The target is a bacterial DUF952 domain-containing protein: MLLDIYKILTIEQWEKAQETGQVKVPLDEKDGFIHLSTATQLAATLSFFFEDCETLILLELKQQEFKETLIFEAPSPKDTRNSPFPHLYAPLNIAQVSKVWEIERGAFLLPKEILLKAEHS

The starting antibody Fv, with heavy (HC) and light (LC) chains each numbered sequentially: VH: EVQLVQSGAEVKKPGESLKISCKGSGYTFTKFPMGWVRQMPGKGLEWMGYIFPSNDVTRYSEKFKVQVTISADKSISTAYLQWSSLKASDTAMYYCARLEIPEFYSLVMDVWGQGTLVTVSS VL: DIVMTQTPLSLSVTPGQPASISCRSSQSFVNPFGVSFLHWYLQKPGQSPQLLIYEVSNRASGVPDRFSGSGSGTDFTLKISRVEAEDVGVYYCMQTFYIEYTFGQGTKVEIK

All structures and binding outcomes here come from prediction rather than measurement.

## Variant 1: CDR-H2 and CDR-H3

HC F52V/I101S/P102Y is predicted to destabilize the complex greatly. In the parent sequence, HC F52 rests against target T69, I71 and Y89, and HC I101 against target E68, T69 and I71. Shrinking both plausibly uncovers this shared patch, though the variant cannot be placed reliably enough to check.

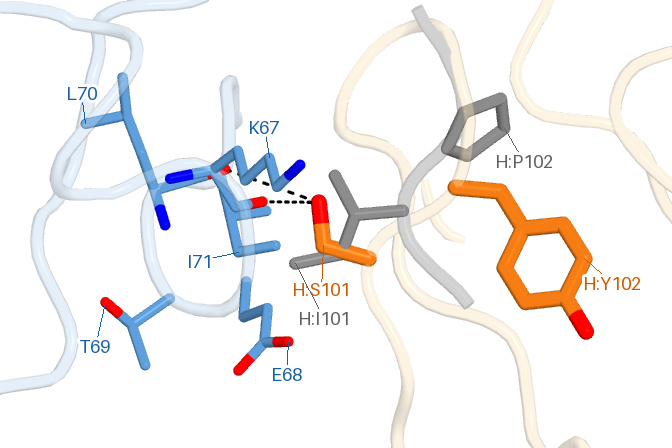
HC I101S/P102Y, with old side chains in gray, new ones in orange and target K67 through I71 in blue. The close-ups each come from a single predicted structure, whose polar contacts are dashed; the text counts only contacts that most of the models share.

## Variant 2: CDR-H2 and CDR-L3

HC N55W with LC Y98I comes out far behind in the prediction. HC N55 originally hydrogen-bonds to the backbone of target Y89, while LC Y98 lies against target A74, S76 and P77. Bulky tryptophan may not reproduce asparagine's bond, but the new arrangement is uncertain.

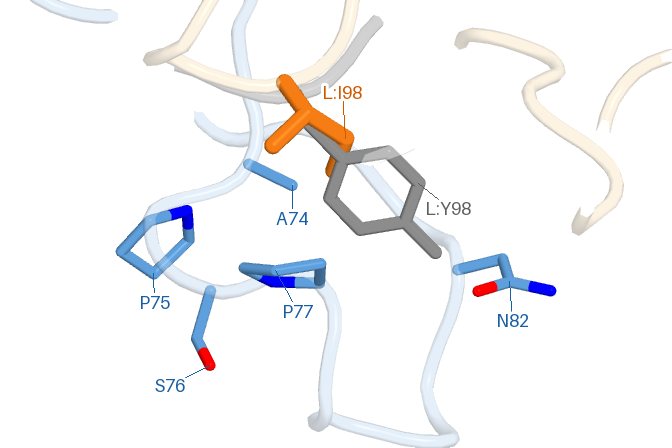
LC Y98I beside target A74 through P77.

## Variant 3: CDR-H1 and CDR-L3

For HC K31Y with LC Y101W, the predicted effect is strongly negative. Both positions face target acids: the lysine touches E68 and the original tyrosine hydrogen-bonds to E73. No dependable structure emerges, but losing a positive charge and a hydroxyl could suit those carboxylates poorly.

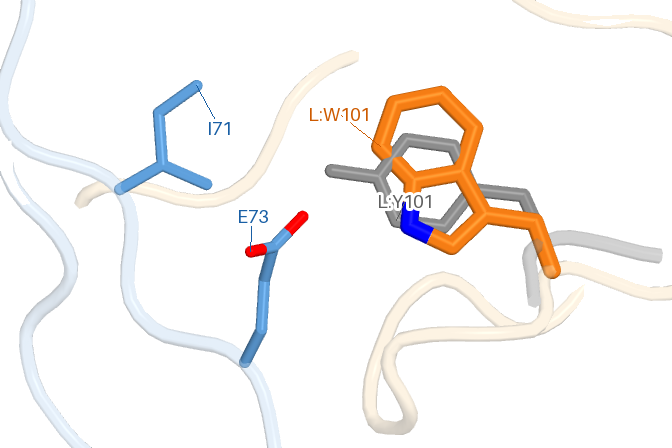
LC Y101W near target I71 and E73.

## Variant 4: CDR-H3

HC I101V/E103L is less likely to bind, by the model. Valine shortens a side chain covering target I71, and leucine cannot make glutamate's hydrogen bond to the backbone of target M1. Either could matter, as the new contacts are unresolved.

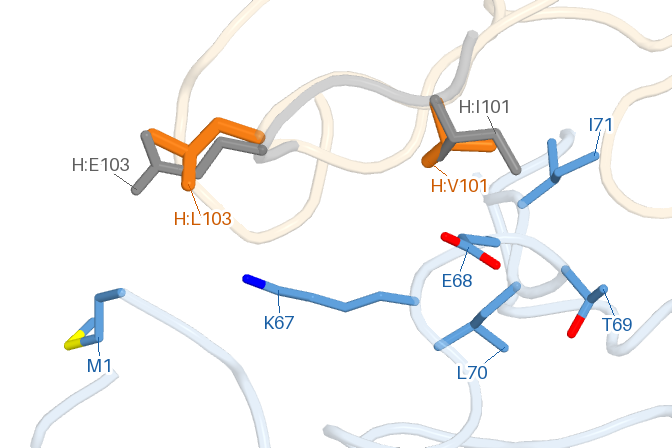
HC I101V/E103L with target M1 and K67 through I71.

## Variant 5: CDR-L1 and CDR-L3

LC P32K/F97L falls far behind in the prediction. Both original rings lean on target P84, and the phenylalanine also meets target A74. A flexible, charged lysine may fit this nonpolar spot badly, although the model offers no clear placement.

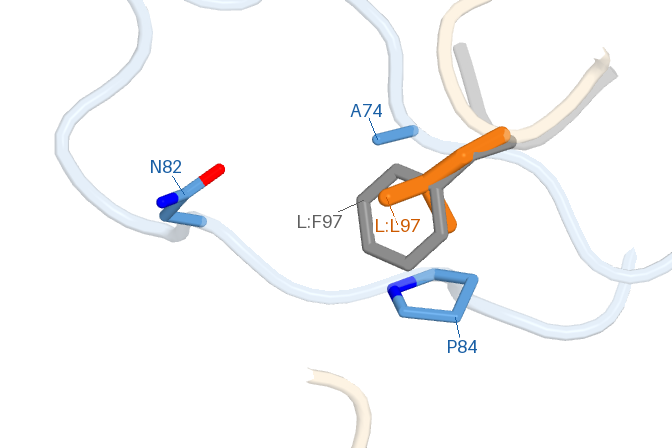
LC F97L among target A74, N82 and P84.

## Variant 6: CDR-H2 and CDR-H3

With HC R59A/I101G/Y105F, the model finds binding much less likely. The substitutions remove the groups that hydrogen-bond to target Q63 and the target D31 backbone, along with the isoleucine covering target I71. The resulting geometry is unreliable, and the three losses cannot be separated.

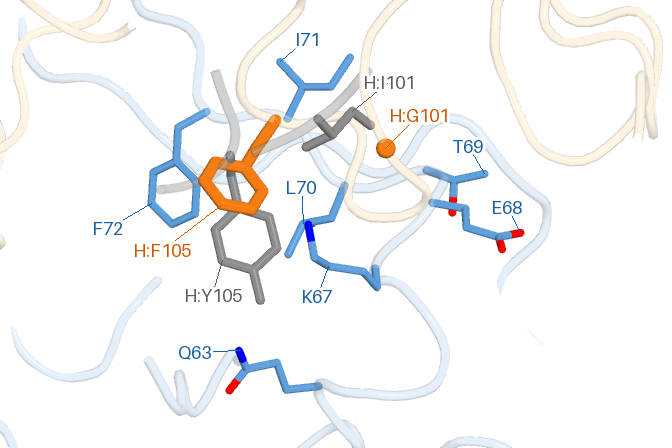
HC I101G/Y105F, overlaid on the earlier design's pose, near target Q63 and K67 through F72.

## Variant 7: CDR-H1 and CDR-L3

HC F32Y with LC F97M/Y98S is predicted to stabilize the complex greatly, and becomes the parent sequence. LC M97 keeps the backbone hydrogen bond to target A74 but gives up the ring's packing, and LC S98 only grazes the target. Meanwhile LC F29 gains contact with target A74, N82 and S83.

Removing two aromatic rings may let CDR-L1 settle closer, outweighing the hydrogen bonds HC Y50 loses. HC position 32 makes no lasting contact before or after, but no substitution can be credited alone.

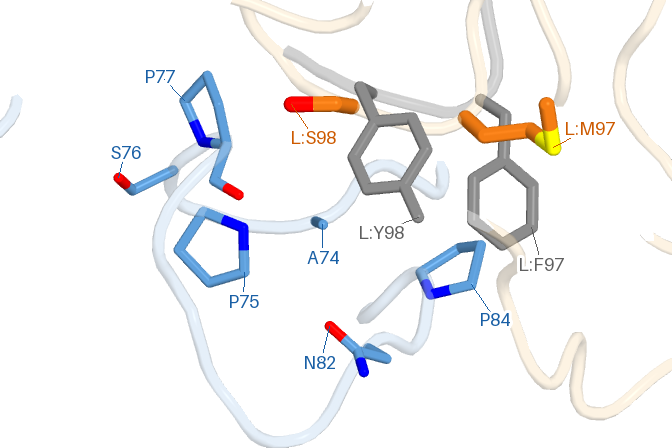
LC F97M/Y98S beside target A74 through P77, N82 and P84.

## Variant 8: CDR-H2 and CDR-L1

HC V57I with LC N31H comes out ahead in the prediction, and both substitutions carry forward. Isoleucine keeps valine's contact with target Y89, while histidine rests on target P84, which asparagine only brushed. Fuller coverage of either target ring could explain the gain.

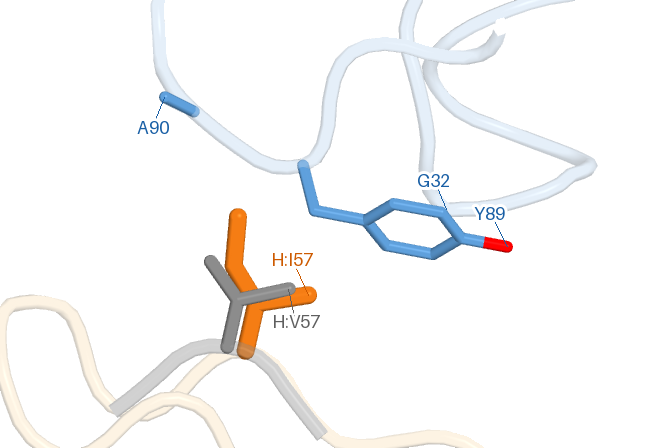
HC V57I near target G32, Y89 and A90.

## Variant 9: CDR-L3

The predicted effect of LC M97F/S98Y/I99G is strongly negative. The restored aromatics add packing, but glycine loses isoleucine's contacts with target F33, E73 and P75 and its backbone bond to target A74. LC F29 also leaves target S83 and P84. The branched isoleucine may both fill space and steady its loop.

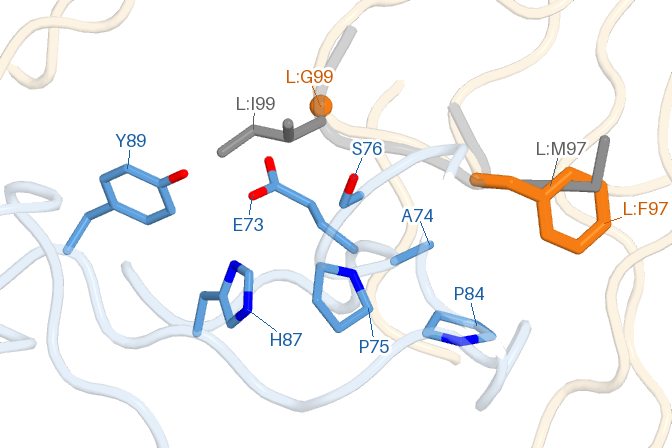
LC M97F/I99G with target E73 through S76 and P84.

## Variant 10: CDR-H3 and CDR-L3

HC E103L with LC M97F/I99G is much less likely to bind, by the model. Leucine now lies against target M1, and phenylalanine against target A74, S83 and P84. Yet glycine again loses the packing and backbone bond of LC I99, this time with LC S98 intact. Because LC M97F also recurs, glycine remains only a suspect.

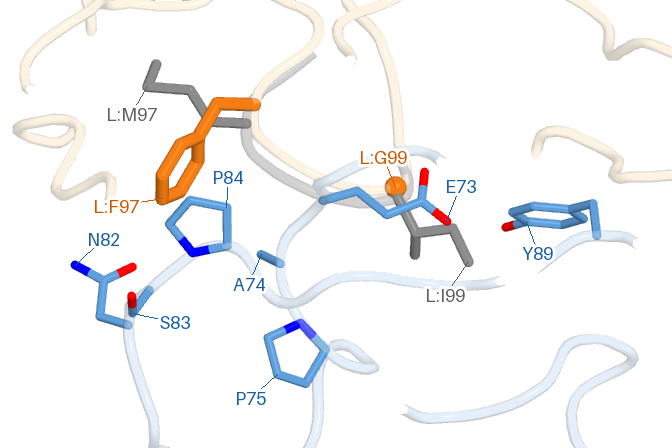
LC M97F/I99G near target E73 through P75 and N82 through P84.

## Variant 11: CDR-H2 and CDR-L3

Combining HC N55G with LC I99L sharply destabilizes the predicted complex. Glycine drops the hydrogen bond to target Y89. Leucine still touches target E73 and P75, but trades target F33 for H87 and loses the backbone bond to A74. Shape, as well as hydrophobicity, seems to matter at LC 99.

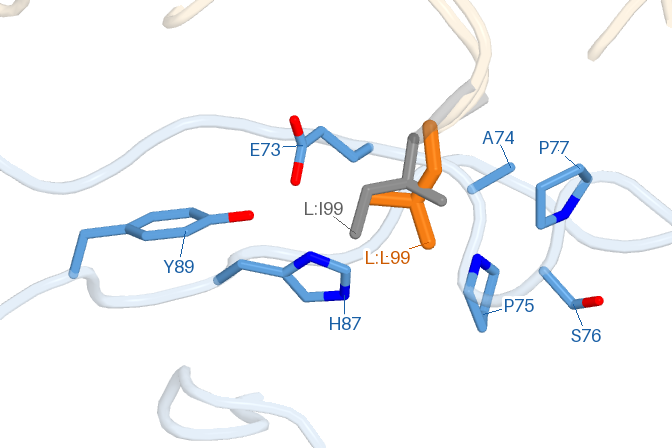
LC I99L beside target E73 through P77, H87 and Y89.

## Variant 12: CDR-H2

HC F52V/R59W lands far behind the parent sequence in the prediction. Both original residues touch target Y89, and arginine also hydrogen-bonds to the target D31 backbone. Valine may be too short and tryptophan too rigid for these roles, though no trustworthy structure confirms it.

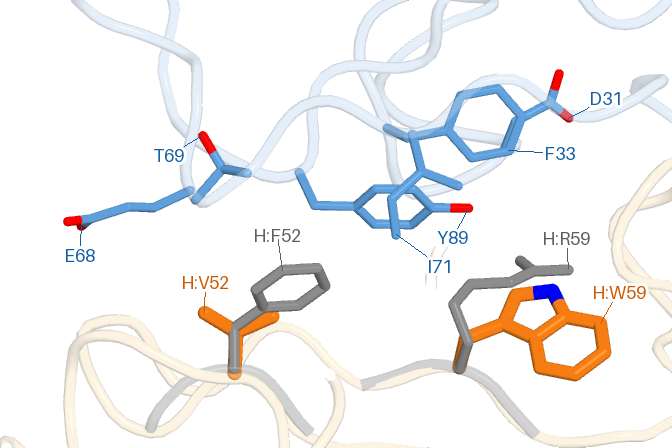
HC F52V/R59W, overlaid on the earlier design's pose, near target D31, T69 and Y89.

## Variant 13: CDR-H3 and CDR-L3

HC Y105L with LC M97Y/S98F has a negative predicted effect. Leucine holds on to target F72 but loses tyrosine's reach to target L3, K67 and L70. The new LC aromatics make contacts of their own, while LC F29 loses target A74 and N82. Large CDR-L3 rings may therefore compete with CDR-L1.

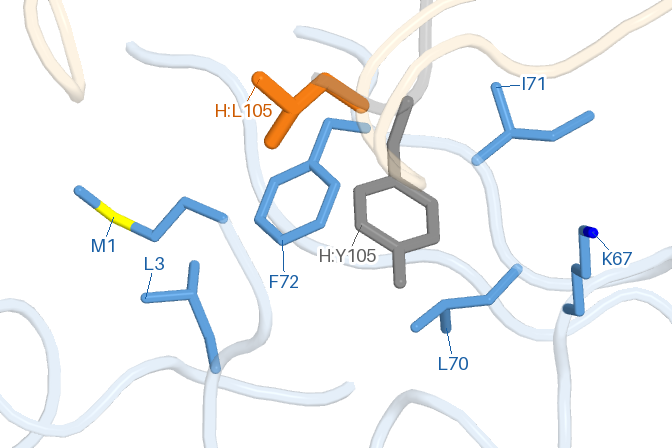
HC Y105L among target L3, K67, L70 and F72.

## Variant 14: CDR-H2 and CDR-H3

HC F52L/I57V/L107Y makes binding far less likely in the model. Two side chains touching target Y89 shrink, while the leucine against target I71 becomes larger and more polar. Looser packing or crowding could be responsible, but the new contacts cannot be established.

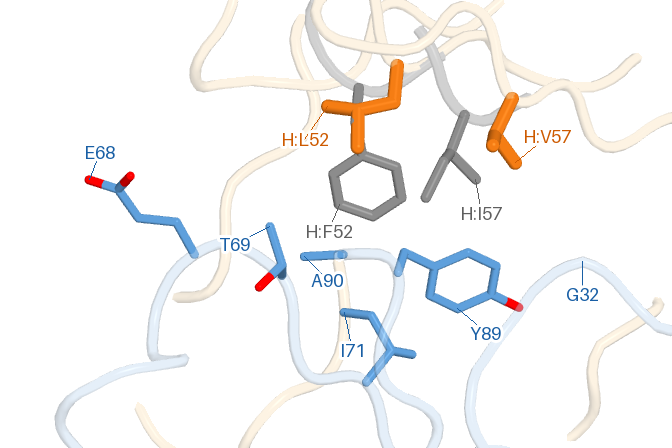
HC F52L/I57V near target T69, I71 and Y89.

## Variant 15: CDR-H2, CDR-H3 and CDR-L1

HC N55I/E103Y with LC F29Y is predicted to destabilize the complex strongly. LC Y29 keeps phenylalanine's partners, and HC Y103 gains a hydrogen bond to the target M1 backbone. HC I55 touches target Y89 but cannot hydrogen-bond through its side chain, a plausible cost alongside some packing lost elsewhere.

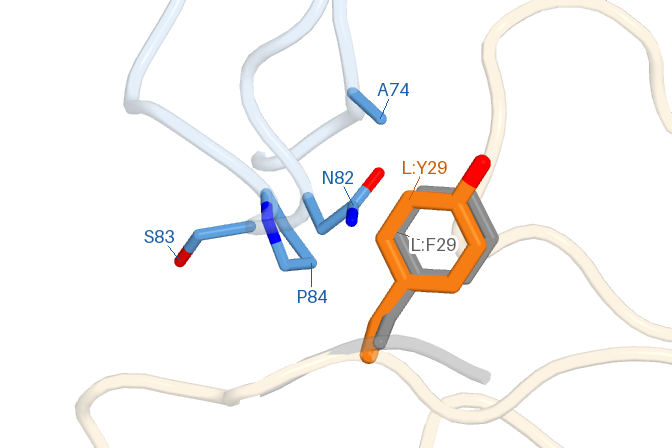
LC F29Y against target A74 and N82 through P84.

## Variant 16: CDR-H2 and CDR-L1

HC N55V with LC P32Q trails by a wide margin in the prediction. Valine exchanges the bond to target Y89 for contact with target A90 and P91. Glutamine hydrogen-bonds to target T38 and T40, abandoning proline's place against target F72 and P84. The new contacts apparently do not repay those lost.

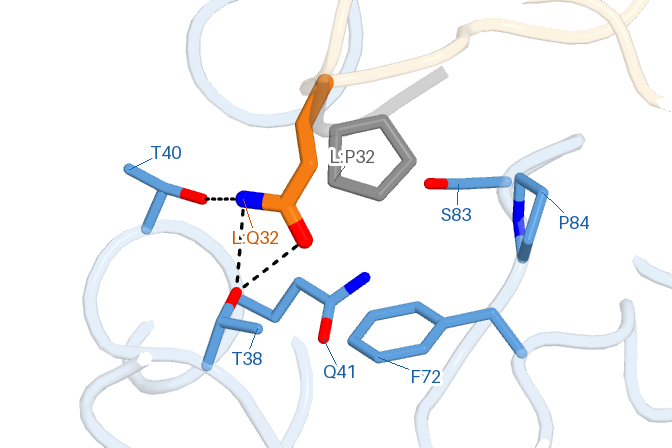
LC P32Q with target T38, T40, F72 and P84.

## Variant 17: CDR-H3 and CDR-L1

For HC P102L/LC F29L, the predicted effect is negative. Neither leucine holds a steady contact, so proline's backbone bond to target K67 and phenylalanine's broad packing both disappear. LC V30 also loses its backbone bonds to target N82 and S83, suggesting that the neighboring ring helps position CDR-L1.

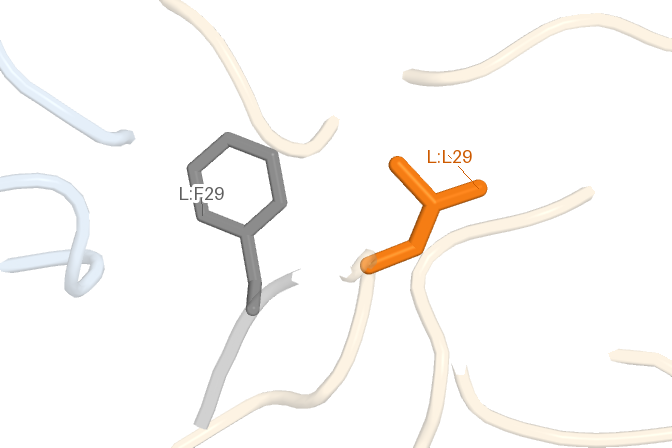
LC F29L, with the old binder overlaid on the new pose and no target residue near enough to draw.

## What this target wants

The best design is variant 8, which carries HC F32Y/V57I and LC N31H/F97M/Y98S. It comes out far ahead of the start in the prediction, and its interface is modelled with moderate confidence.

Its sequence is: VH: EVQLVQSGAEVKKPGESLKISCKGSGYTFTKYPMGWVRQMPGKGLEWMGYIFPSNDITRYSEKFKVQVTISADKSISTAYLQWSSLKASDTAMYYCARLEIPEFYSLVMDVWGQGTLVTVSS VL: DIVMTQTPLSLSVTPGQPASISCRSSQSFVHPFGVSFLHWYLQKPGQSPQLLIYEVSNRASGVPDRFSGSGSGTDFTLKISRVEAEDVGVYYCMQTMSIEYTFGQGTKVEIK

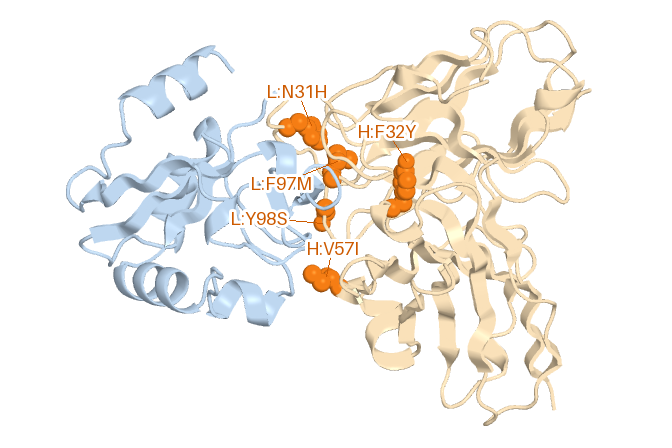
The final complex, with the target pale blue, the binder pale orange and the changed side chains as orange spheres.

Around target Y89, the predictions favor a small hydrogen-bonding side chain, HC N55, supported by aromatic HC F52, aliphatic HC I57 and long, polar HC R59. Along target K67 through A74, they favor branched hydrophobics at HC I101 and LC I99, a broad ring at HC Y105 and a hydroxyl from LC Y101, with backbone hydrogen bonds to target F72 and A74.

At the target's N82 through P84 loop, they favor rings at LC F29, H31 and P32, alongside slimmer LC M97 and S98. The changes to avoid are replacing HC N55 or LC I99, shrinking HC F52 or I101, and returning aromatics to LC 97 and 98. Every variant combines substitutions, so these preferences are inferred from recurring patterns, and added local contacts often accompany a worse prediction when existing ones are lost.